Mutating a nanobody against a BrnT family toxin

The target was a bacterial BrnT family toxin, with the sequence: MEFEWDSLKDQGNIKKHGISFDDAMQVFNDIHAIIIPDDRFDYQEDRFIITGEIMGRIHVVAYCERENNITRIISARKATRREVKRYANS

The starting nanobody, numbered sequentially along its chain, was: DVQLVESGGGLVQPGGSLRLSCAASGDTKNIIRVGWYRQAPGKQRELVATILLRLPPKYADSVKGRFTISRDNAKNTVYLQMNSLRPEDTAVYYCNAIVYLGPDYLANYWGQGTLVTVSS

The two are predicted to dock like this:
């Protein structure tokens, strides 16, 4: 699995949420992770939300799939209490 | 509702192999994760292997390299191939499915379990 992202969005995510996309990649190694489709808007691409552990805390990472098994990271943040509960109940 | 039926358990000698099946039926189109759990006597249930929507399979460290999870979407069936079995793999194995019903609505379904005994 290979990853890509916009470097300016990565910098913004660090400032806003305190997590880099390089660290966010760890969520894809969590055996307990949950993935749901992100269909809240009419995106031009299929988007997904993965919830899982990064460095001991539950996070939510938005991503999409590109050609050739490339995963594009769009955003990452700490999970809310509701999202942590959903992860724990899965 | 989703119904899960496990099969393929049994008695095997150490070093042997078994293939478990989990057949899903009912309202299966929104399954987002299928997992195999196991529970040995006197122990807590533990996650062994998962297949998430569109991602590669993941495994617990204790079974990496010995167990393989796979799926047949046409049959709505998930398999657990268990090789190089050890006595500590003895447990009831459960299939679990998580169904996406909406942003705040995930449903959890469990099978009845299939017993795997690894013994001389």
């Amino acid at each position: 699995m290979e990853f890509e992202w916009d470097s300016l969005k990565d910098q913004g995510n660090i400032k806003k949420h305190g997590i880099s996309f390089d660290d966010a990649m760890q969520v894809f190694n969590d055996i307990h992770a949950i993935i749901i489709p992100d269909d809240r808007f009419d995106y031009q691409e299929d988007r997904f939300i993965i919830t899982g552990e990064i460095m001991g805390r539950i996070h939510v990472v938005a991503y999409c799939e590109r050609e050739n098994n490339i995963t594009r990271i769009i955003s990452a943040r700490k999970a809310t209490r509701r999202e942590v509960k959903r992860y724990a109940n899965s | 509702d989703v119904q899960l039926v496990e099969s393929g358990g049994g008695l095997v000698q150490p070093g042997g192999s078994l293939r478990l099946s989990c057949a899903a039926s009912g309202d299966t189109k929104n399954i987002i994760r299928v997992g195999w759990y196991r529970q040995a006597p006197g122990k807590q249930r533990e996650l062994v292997a998962t297949i998430l929507l569109r991602l590669p399979p993941k495994y617990a460290d204790s079974v990496k390299g010995r167990f393989t999870i796979s799926r047949d979407n046409a049959k709505n069936t998930v398999y657990l191939q268990m090789n190089s079995l050890r006595p500590e793999d003895t447990a009831v194995y459960y299939c679990n499915a998580i169904v996406y019903l909406g942003p705040d609505y995930l449903a959890n379904y469990w099978g009845q379990g299939t017993l795997v005994t690894v013994s001389s």

Nothing was measured in the laboratory; all structures and effects on binding were computed predictions.

The first mutant was Arg33Lys, in the binder's CDR1 loop, where the arginine donated a hydrogen bond to the backbone of target His32. Predicted affinity decreased. The mutant could not be placed reliably on the target. Lysine kept the positive charge, so the longer reach or hydrogen-bonding geometry of arginine probably mattered.

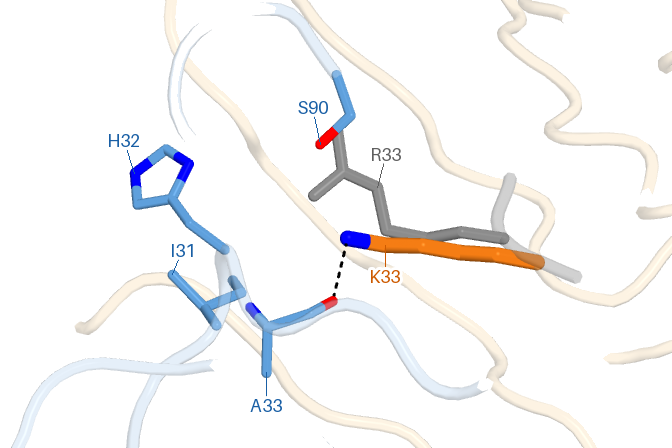
Arg33Lys, with the old side chain in gray, the new one in orange, and target Ile31, His32, Ala33 and Ser90 in blue. Throughout, dashed lines are the polar contacts of just the one model drawn; a bond that most other predictions lack is treated as absent in the text.

Ile32Met/Tyr59Leu changed two marginal contacts of the starting design: Ile32 in CDR1 grazed target Ile35 and Ile36, and Tyr59 in CDR2 grazed target Ile31. This mutant was a far better predicted binder and became the running best. Met32 packed against target Ile35 and Pro37, while Leu59 remained peripheral. Elsewhere, binder Thr50 gained contact with target Ile31, and binder Arg54 left target Phe48. The flexible methionine may have fitted the hydrophobic strand more closely, but neither mutation was tried alone.

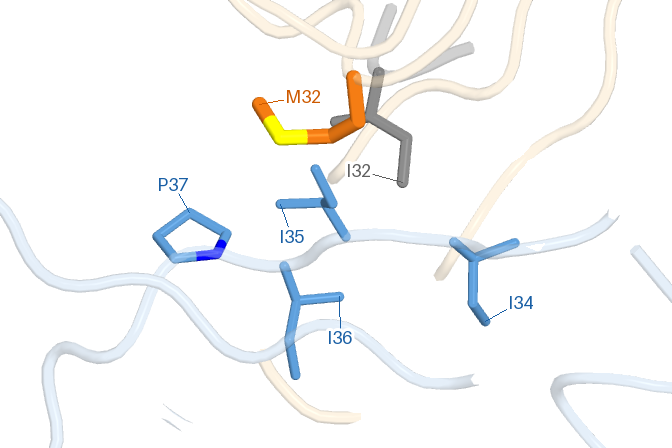
Ile32Met beside target Ile34, Ile35, Ile36 and Pro37.

Arg54Ser/Leu55Glu altered neighboring CDR2 residues. Arg54 formed a salt bridge with target Glu65, and Leu55 nestled among target Met1, Phe28, Ile35 and Tyr63. Predicted affinity decreased sharply, and no dependable model of the complex emerged. Burying a carboxylate in that hydrophobic patch would probably be costly, although this mutant could not separate that cost from the loss of the salt bridge.

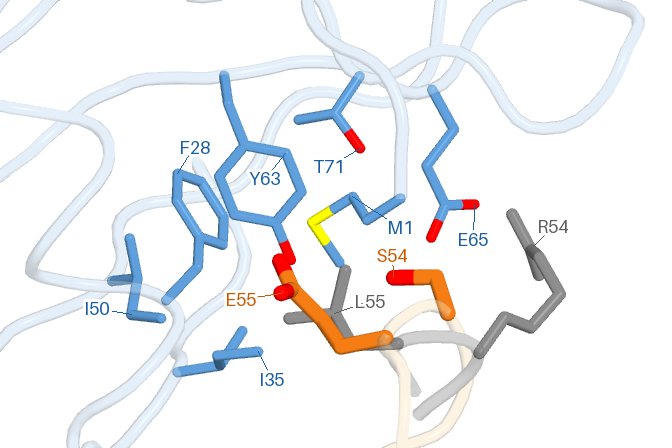
Arg54Ser/Leu55Glu laid onto the earlier design's pose, with target Met1, Phe28, Ile35, Tyr63 and Glu65.

In CDR3, Tyr100Arg replaced a ring that rested on target Ile36 and Pro37. The result was a much poorer predicted binder, whose position on the target was uncertain. Aromatic rings often stack well against proline, and a flexible, charged side chain was probably a poor substitute on this nonpolar surface.

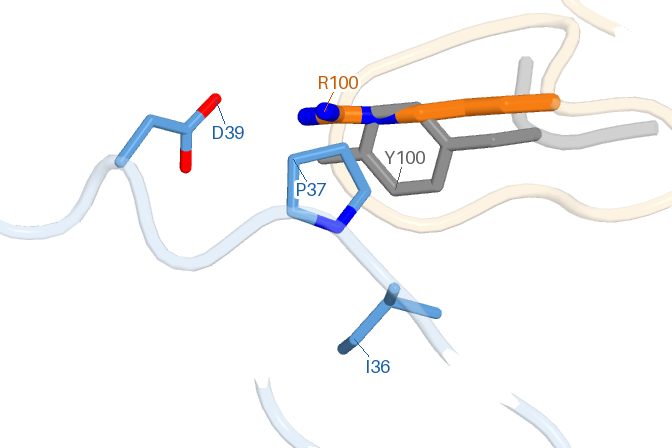
Tyr100Arg superimposed on the earlier design's pose, near target Ile36, Pro37 and Asp39.

Lys58Leu changed a CDR2 lysine that hydrogen-bonded to the backbone of target Phe28 and lay against Asn29 and Ile31. The mutation was expected to enhance affinity and was carried into the running best. Leu58 gave up the hydrogen bond but kept both packing contacts. It plausibly covered target Ile31 without the cost of stripping water from a charged group.

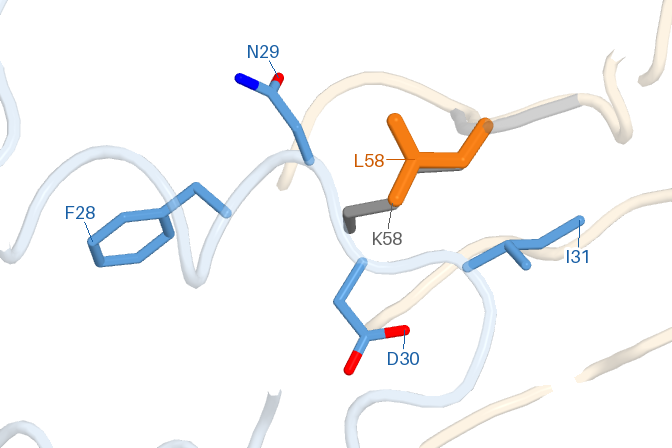
Lys58Leu with target Phe28, Asn29, Asp30 and Ile31.

Tyr100Asn put a small amide in place of the binder's ring over target Ile36 and Pro37. Predicted affinity decreased. Asn100 only brushed Pro37 and no longer reached Ile36, which suggested that it was too short and polar to cover the same surface.

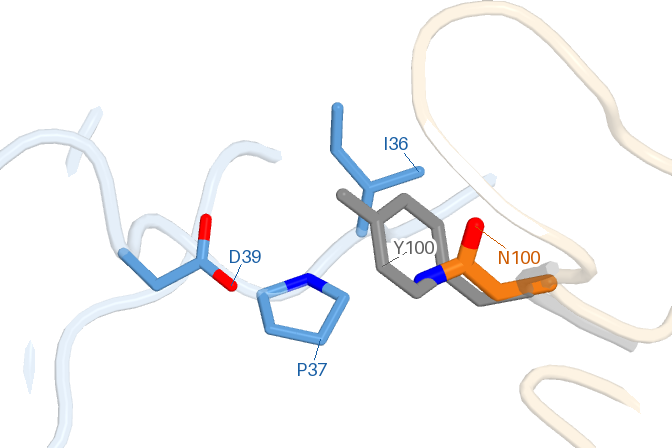
Tyr100Asn next to target Ile36, Pro37 and Asp39.

Arg54Gly removed the CDR2 side chain that leaned on target Glu65 and formed a salt bridge with it. This mutant was a better predicted binder and took over as the running best. Gly54 made little contact with Glu65, and binder Leu55 lost its packing against target Ile35, so the contacts did not explain the gain. Perhaps the salt bridge was worth little and glycine let the loop relax. Because the arginine proved dispensable, Leu55Glu became the likelier cause of the earlier Arg54Ser/Leu55Glu result.

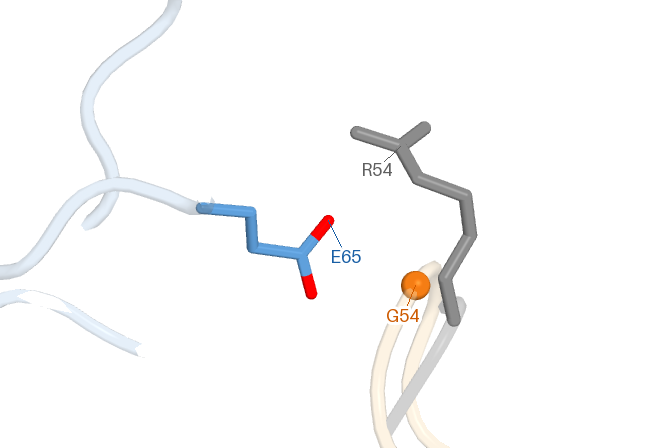
Arg54Gly opposite target Glu65.

Leu52Tyr enlarged a CDR2 residue that sat against target Ala33, Ile34 and Ile35. It was expected to reduce affinity greatly. Tyr52 lost Ile34 but kept the other two contacts and hydrogen-bonded to the backbone of target Ile31 and Ala33. Binder Met32, Leu55 and Pro103 also gained contacts. These additions did not account for the outcome; the bulky ring may have strained the fit.

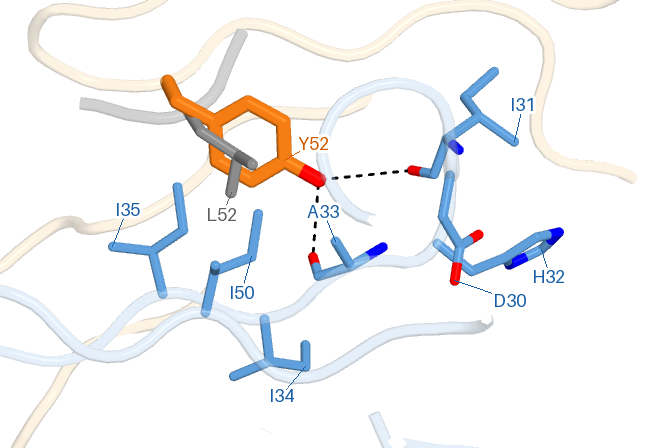
Leu52Tyr among target Ile31, Ala33, Ile34 and Ile35.

Leu52Phe/Pro56Arg replaced the same leucine on target Ala33, Ile34 and Ile35, together with a CDR2 proline that touched target Met1. The pair made a far poorer predicted binder. Phe52, like tyrosine, lost Ile34, while Arg56 kept Met1 and added a hydrogen bond to target Asn29. Among other nearby shifts, binder Thr50 stopped packing against target Ile31. An oversized ring, the loss of proline's rigidity, or both could have been responsible.

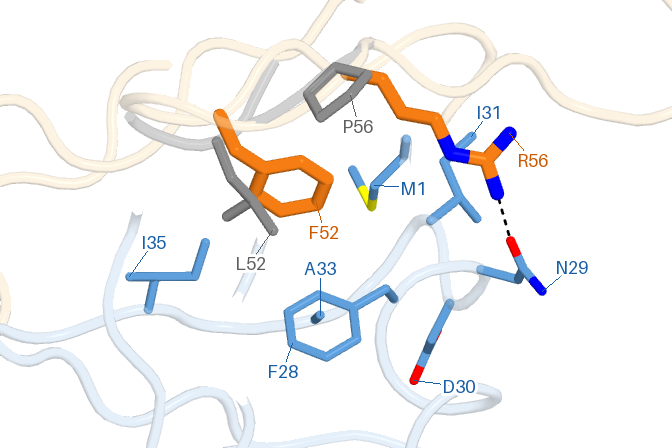
Leu52Phe/Pro56Arg with target Met1, Asn29, Ile31, Ala33 and Ile35.

Arg33Ile placed a branched hydrocarbon where the binder's arginine now hydrogen-bonded to the backbone of both target His32 and Ala33. Predicted affinity decreased steeply, and the model found no convincing binding arrangement. An isoleucine side chain cannot donate hydrogen bonds, so those backbone groups were probably left without a partner.

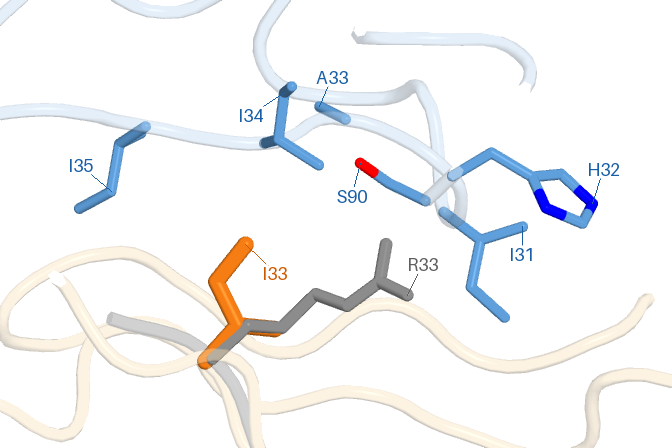
Arg33Ile laid onto the earlier design's pose, beside target Ile31, His32, Ala33 and Ile34.

Tyr100Ile offered target Ile36 and Pro37 an aliphatic side chain in place of the aromatic one that covered them. This was a much poorer predicted binder, with no trustworthy pose to inspect. Hydrophobicity alone seemed insufficient: taken with arginine and asparagine, the result pointed to a need for tyrosine's broad, flat ring.

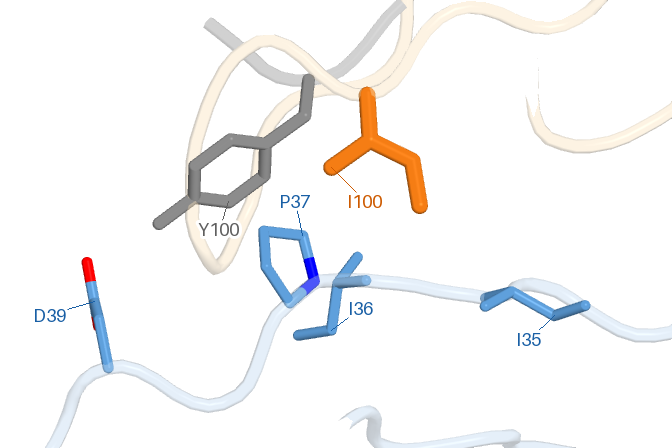
Tyr100Ile near target Ile35, Ile36, Pro37 and Asp39.

Leu52Thr brought a smaller, more polar residue to the binder's contact with target Ala33, Ile34 and Ile35. A large decrease in predicted affinity followed. Thr52 retained only Ile35. Binder Thr50 also lost a hydrogen bond to the backbone of target Ile31, and binder Leu55 parted from target Tyr63. With both larger and smaller replacements disfavored, this site appeared to select for leucine's size and shape.

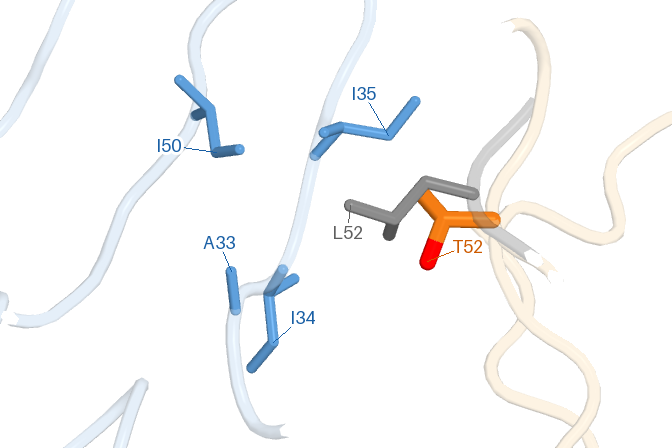
Leu52Thr facing target Ala33, Ile34, Ile35 and Ile50.

Leu58Asp introduced a short acidic side chain where the binder's leucine packed against target Asn29 and Ile31. The mutation was expected to reduce affinity substantially. Asp58 made only glancing contact with target Phe28 and Ile31. Lost packing was a likely cause, possibly compounded by repulsion from nearby target Asp30.

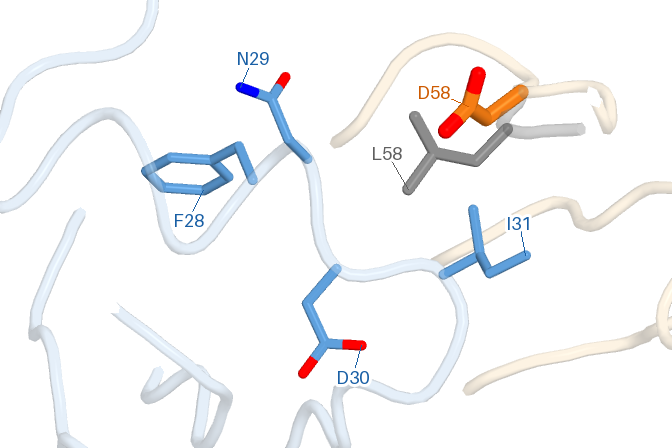
Leu58Asp beside target Phe28, Asn29, Asp30 and Ile31.

Leu58Val shortened that same side chain on target Asn29 and Ile31 while keeping it nonpolar. Predicted affinity was essentially unchanged, and the running best kept its leucine. Val58 preserved both contacts, suggesting that nonpolar packing mattered more here than exact shape.

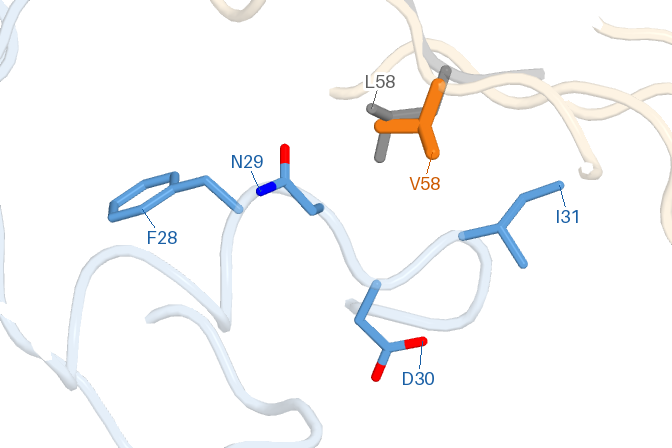
Leu58Val alongside target Phe28, Asn29, Asp30 and Ile31.

Arg33Asp reversed the charge of the CDR1 residue that bonded to the backbone of target His32 and Ala33. The mutant was a far poorer predicted binder and could not be positioned with confidence. A carboxylate cannot donate hydrogen bonds to carbonyl oxygens and would tend to repel them. Like lysine and isoleucine, aspartate pointed to a specific role for arginine's guanidinium group.

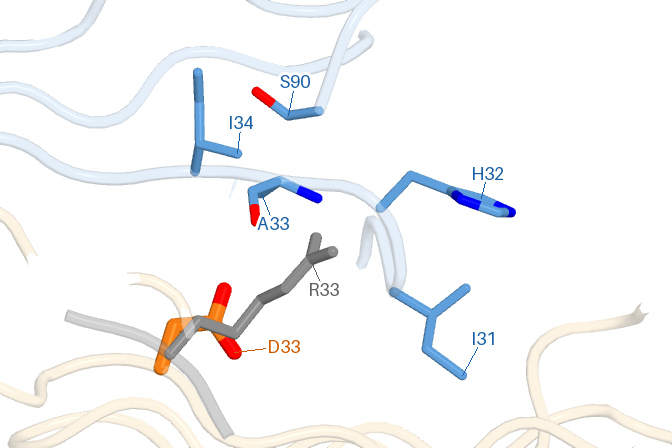
Arg33Asp superimposed on the earlier design's pose, with target Ile31, His32, Ala33 and Ser90.

Asp104Phe exchanged a CDR3 aspartate, salt-bridged to target Arg86, for an aromatic residue. Predicted affinity stayed about level, and the mutation was not carried forward. Phe104 lay against target Arg82, Glu83 and Arg86. Hydrogen bonds also formed between the backbone of binder Pro103 and target Arg86, and between binder Asn108 and the backbone of target Asn89. These gains may have roughly offset the lost salt bridge.

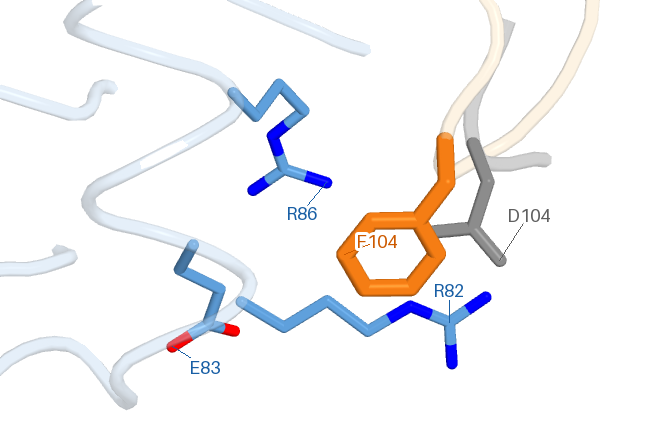
Asp104Phe with target Arg82, Glu83 and Arg86.

Pro56Tyr/Leu106Ile changed the CDR2 proline on target Met1 and a CDR3 leucine on target Ile36 and Arg86. Together, the mutations were expected to reduce affinity markedly. Tyr56 scarcely reached Met1, Ile106 kept both partners, and binder Leu52 lost target Ile34. Both mutants lacking Pro56 fared badly, which suggested that it helped shape the loop, but each carried a second mutation that could have been responsible.

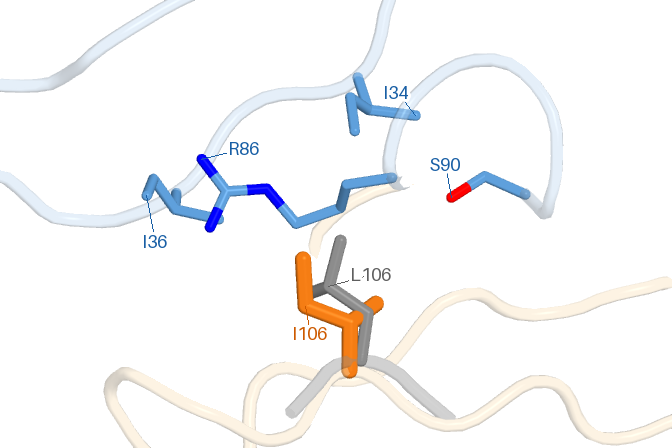
Leu106Ile among target Ile34, Ile36, Arg86 and Ser90.

Leu55Val trimmed the CDR2 side chain that touched target Met1, Phe28 and Tyr63. Predicted affinity decreased greatly. Val55 still met Met1 and Phe28 but fell short of Tyr63, and binder Leu52 again lost target Ile34. This hydrophobic patch seemed to require leucine's reach as well as its nonpolar character.

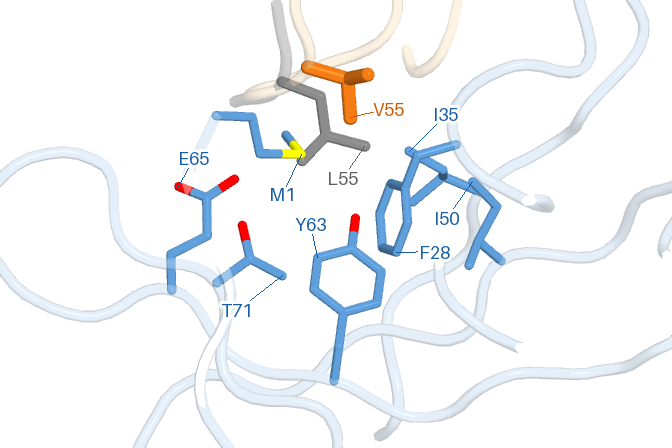
Leu55Val with target Met1, Phe28, Ile35, Ile50 and Tyr63.

Leu58Glu set a longer acidic residue at the binder's contact with target Asn29 and Ile31. It was a poorer predicted binder than the running best. Glu58 kept both contacts, so the penalty probably came from its charge. Its extra methylene may have preserved packing that aspartate could not, consistent with the milder loss.

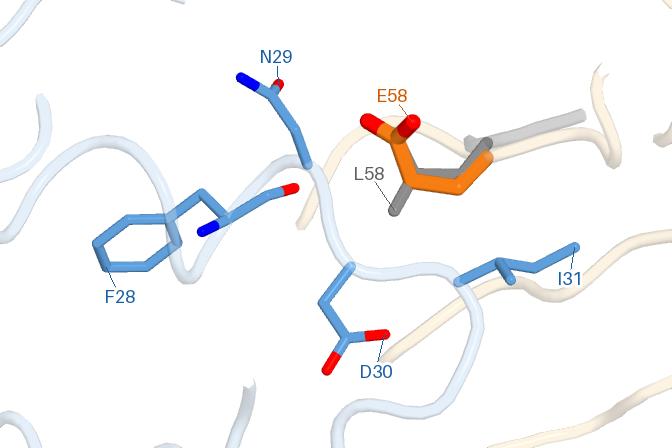
Leu58Glu near target Phe28, Asn29, Asp30 and Ile31.

The best design overall carried Ile32Met/Arg54Gly/Lys58Leu/Tyr59Leu. It was a far better predicted binder than the starting nanobody, and its interface was modelled with confidence.

Its sequence was: DVQLVESGGGLVQPGGSLRLSCAASGDTKNIMRVGWYRQAPGKQRELVATILLGLPPLLADSVKGRFTISRDNAKNTVYLQMNSLRPEDTAVYYCNAIVYLGPDYLANYWGQGTLVTVSS

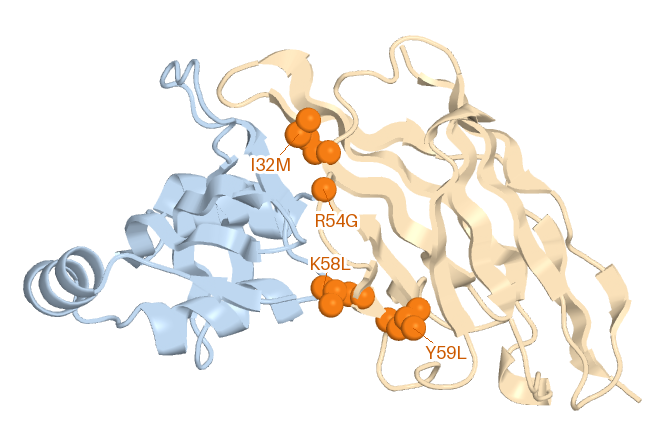
The whole final complex, with the target in pale blue, the binder in pale orange and the side chains that differ from the start as orange spheres.

For this target, the predictions favored closely fitted hydrophobic packing around one specific polar contact, between binder Arg33 and the backbone of target His32 and Ala33. They favored leucine at binder position 52 against target Ala33, Ile34 and Ile35, leucine at 55 reaching target Met1, Phe28 and Tyr63, and tyrosine at 100 over target Ile36 and Pro37. Binder position 58 did best with leucine or valine against target Asn29 and Ile31. Methionine at 32, lying on target Ile35 and Pro37, was favored together with leucine at 59, while the case for proline at 56 rested only on double mutants.

Salt bridges appeared to matter less, since glycine was preferred to arginine at binder position 54, and 104 accepted either aspartate or phenylalanine. On the binder, the predictions argued against replacing Arg33 or Tyr100, enlarging or shrinking Leu52, shortening Leu55, and putting an acidic side chain at 58 or, probably, at 55.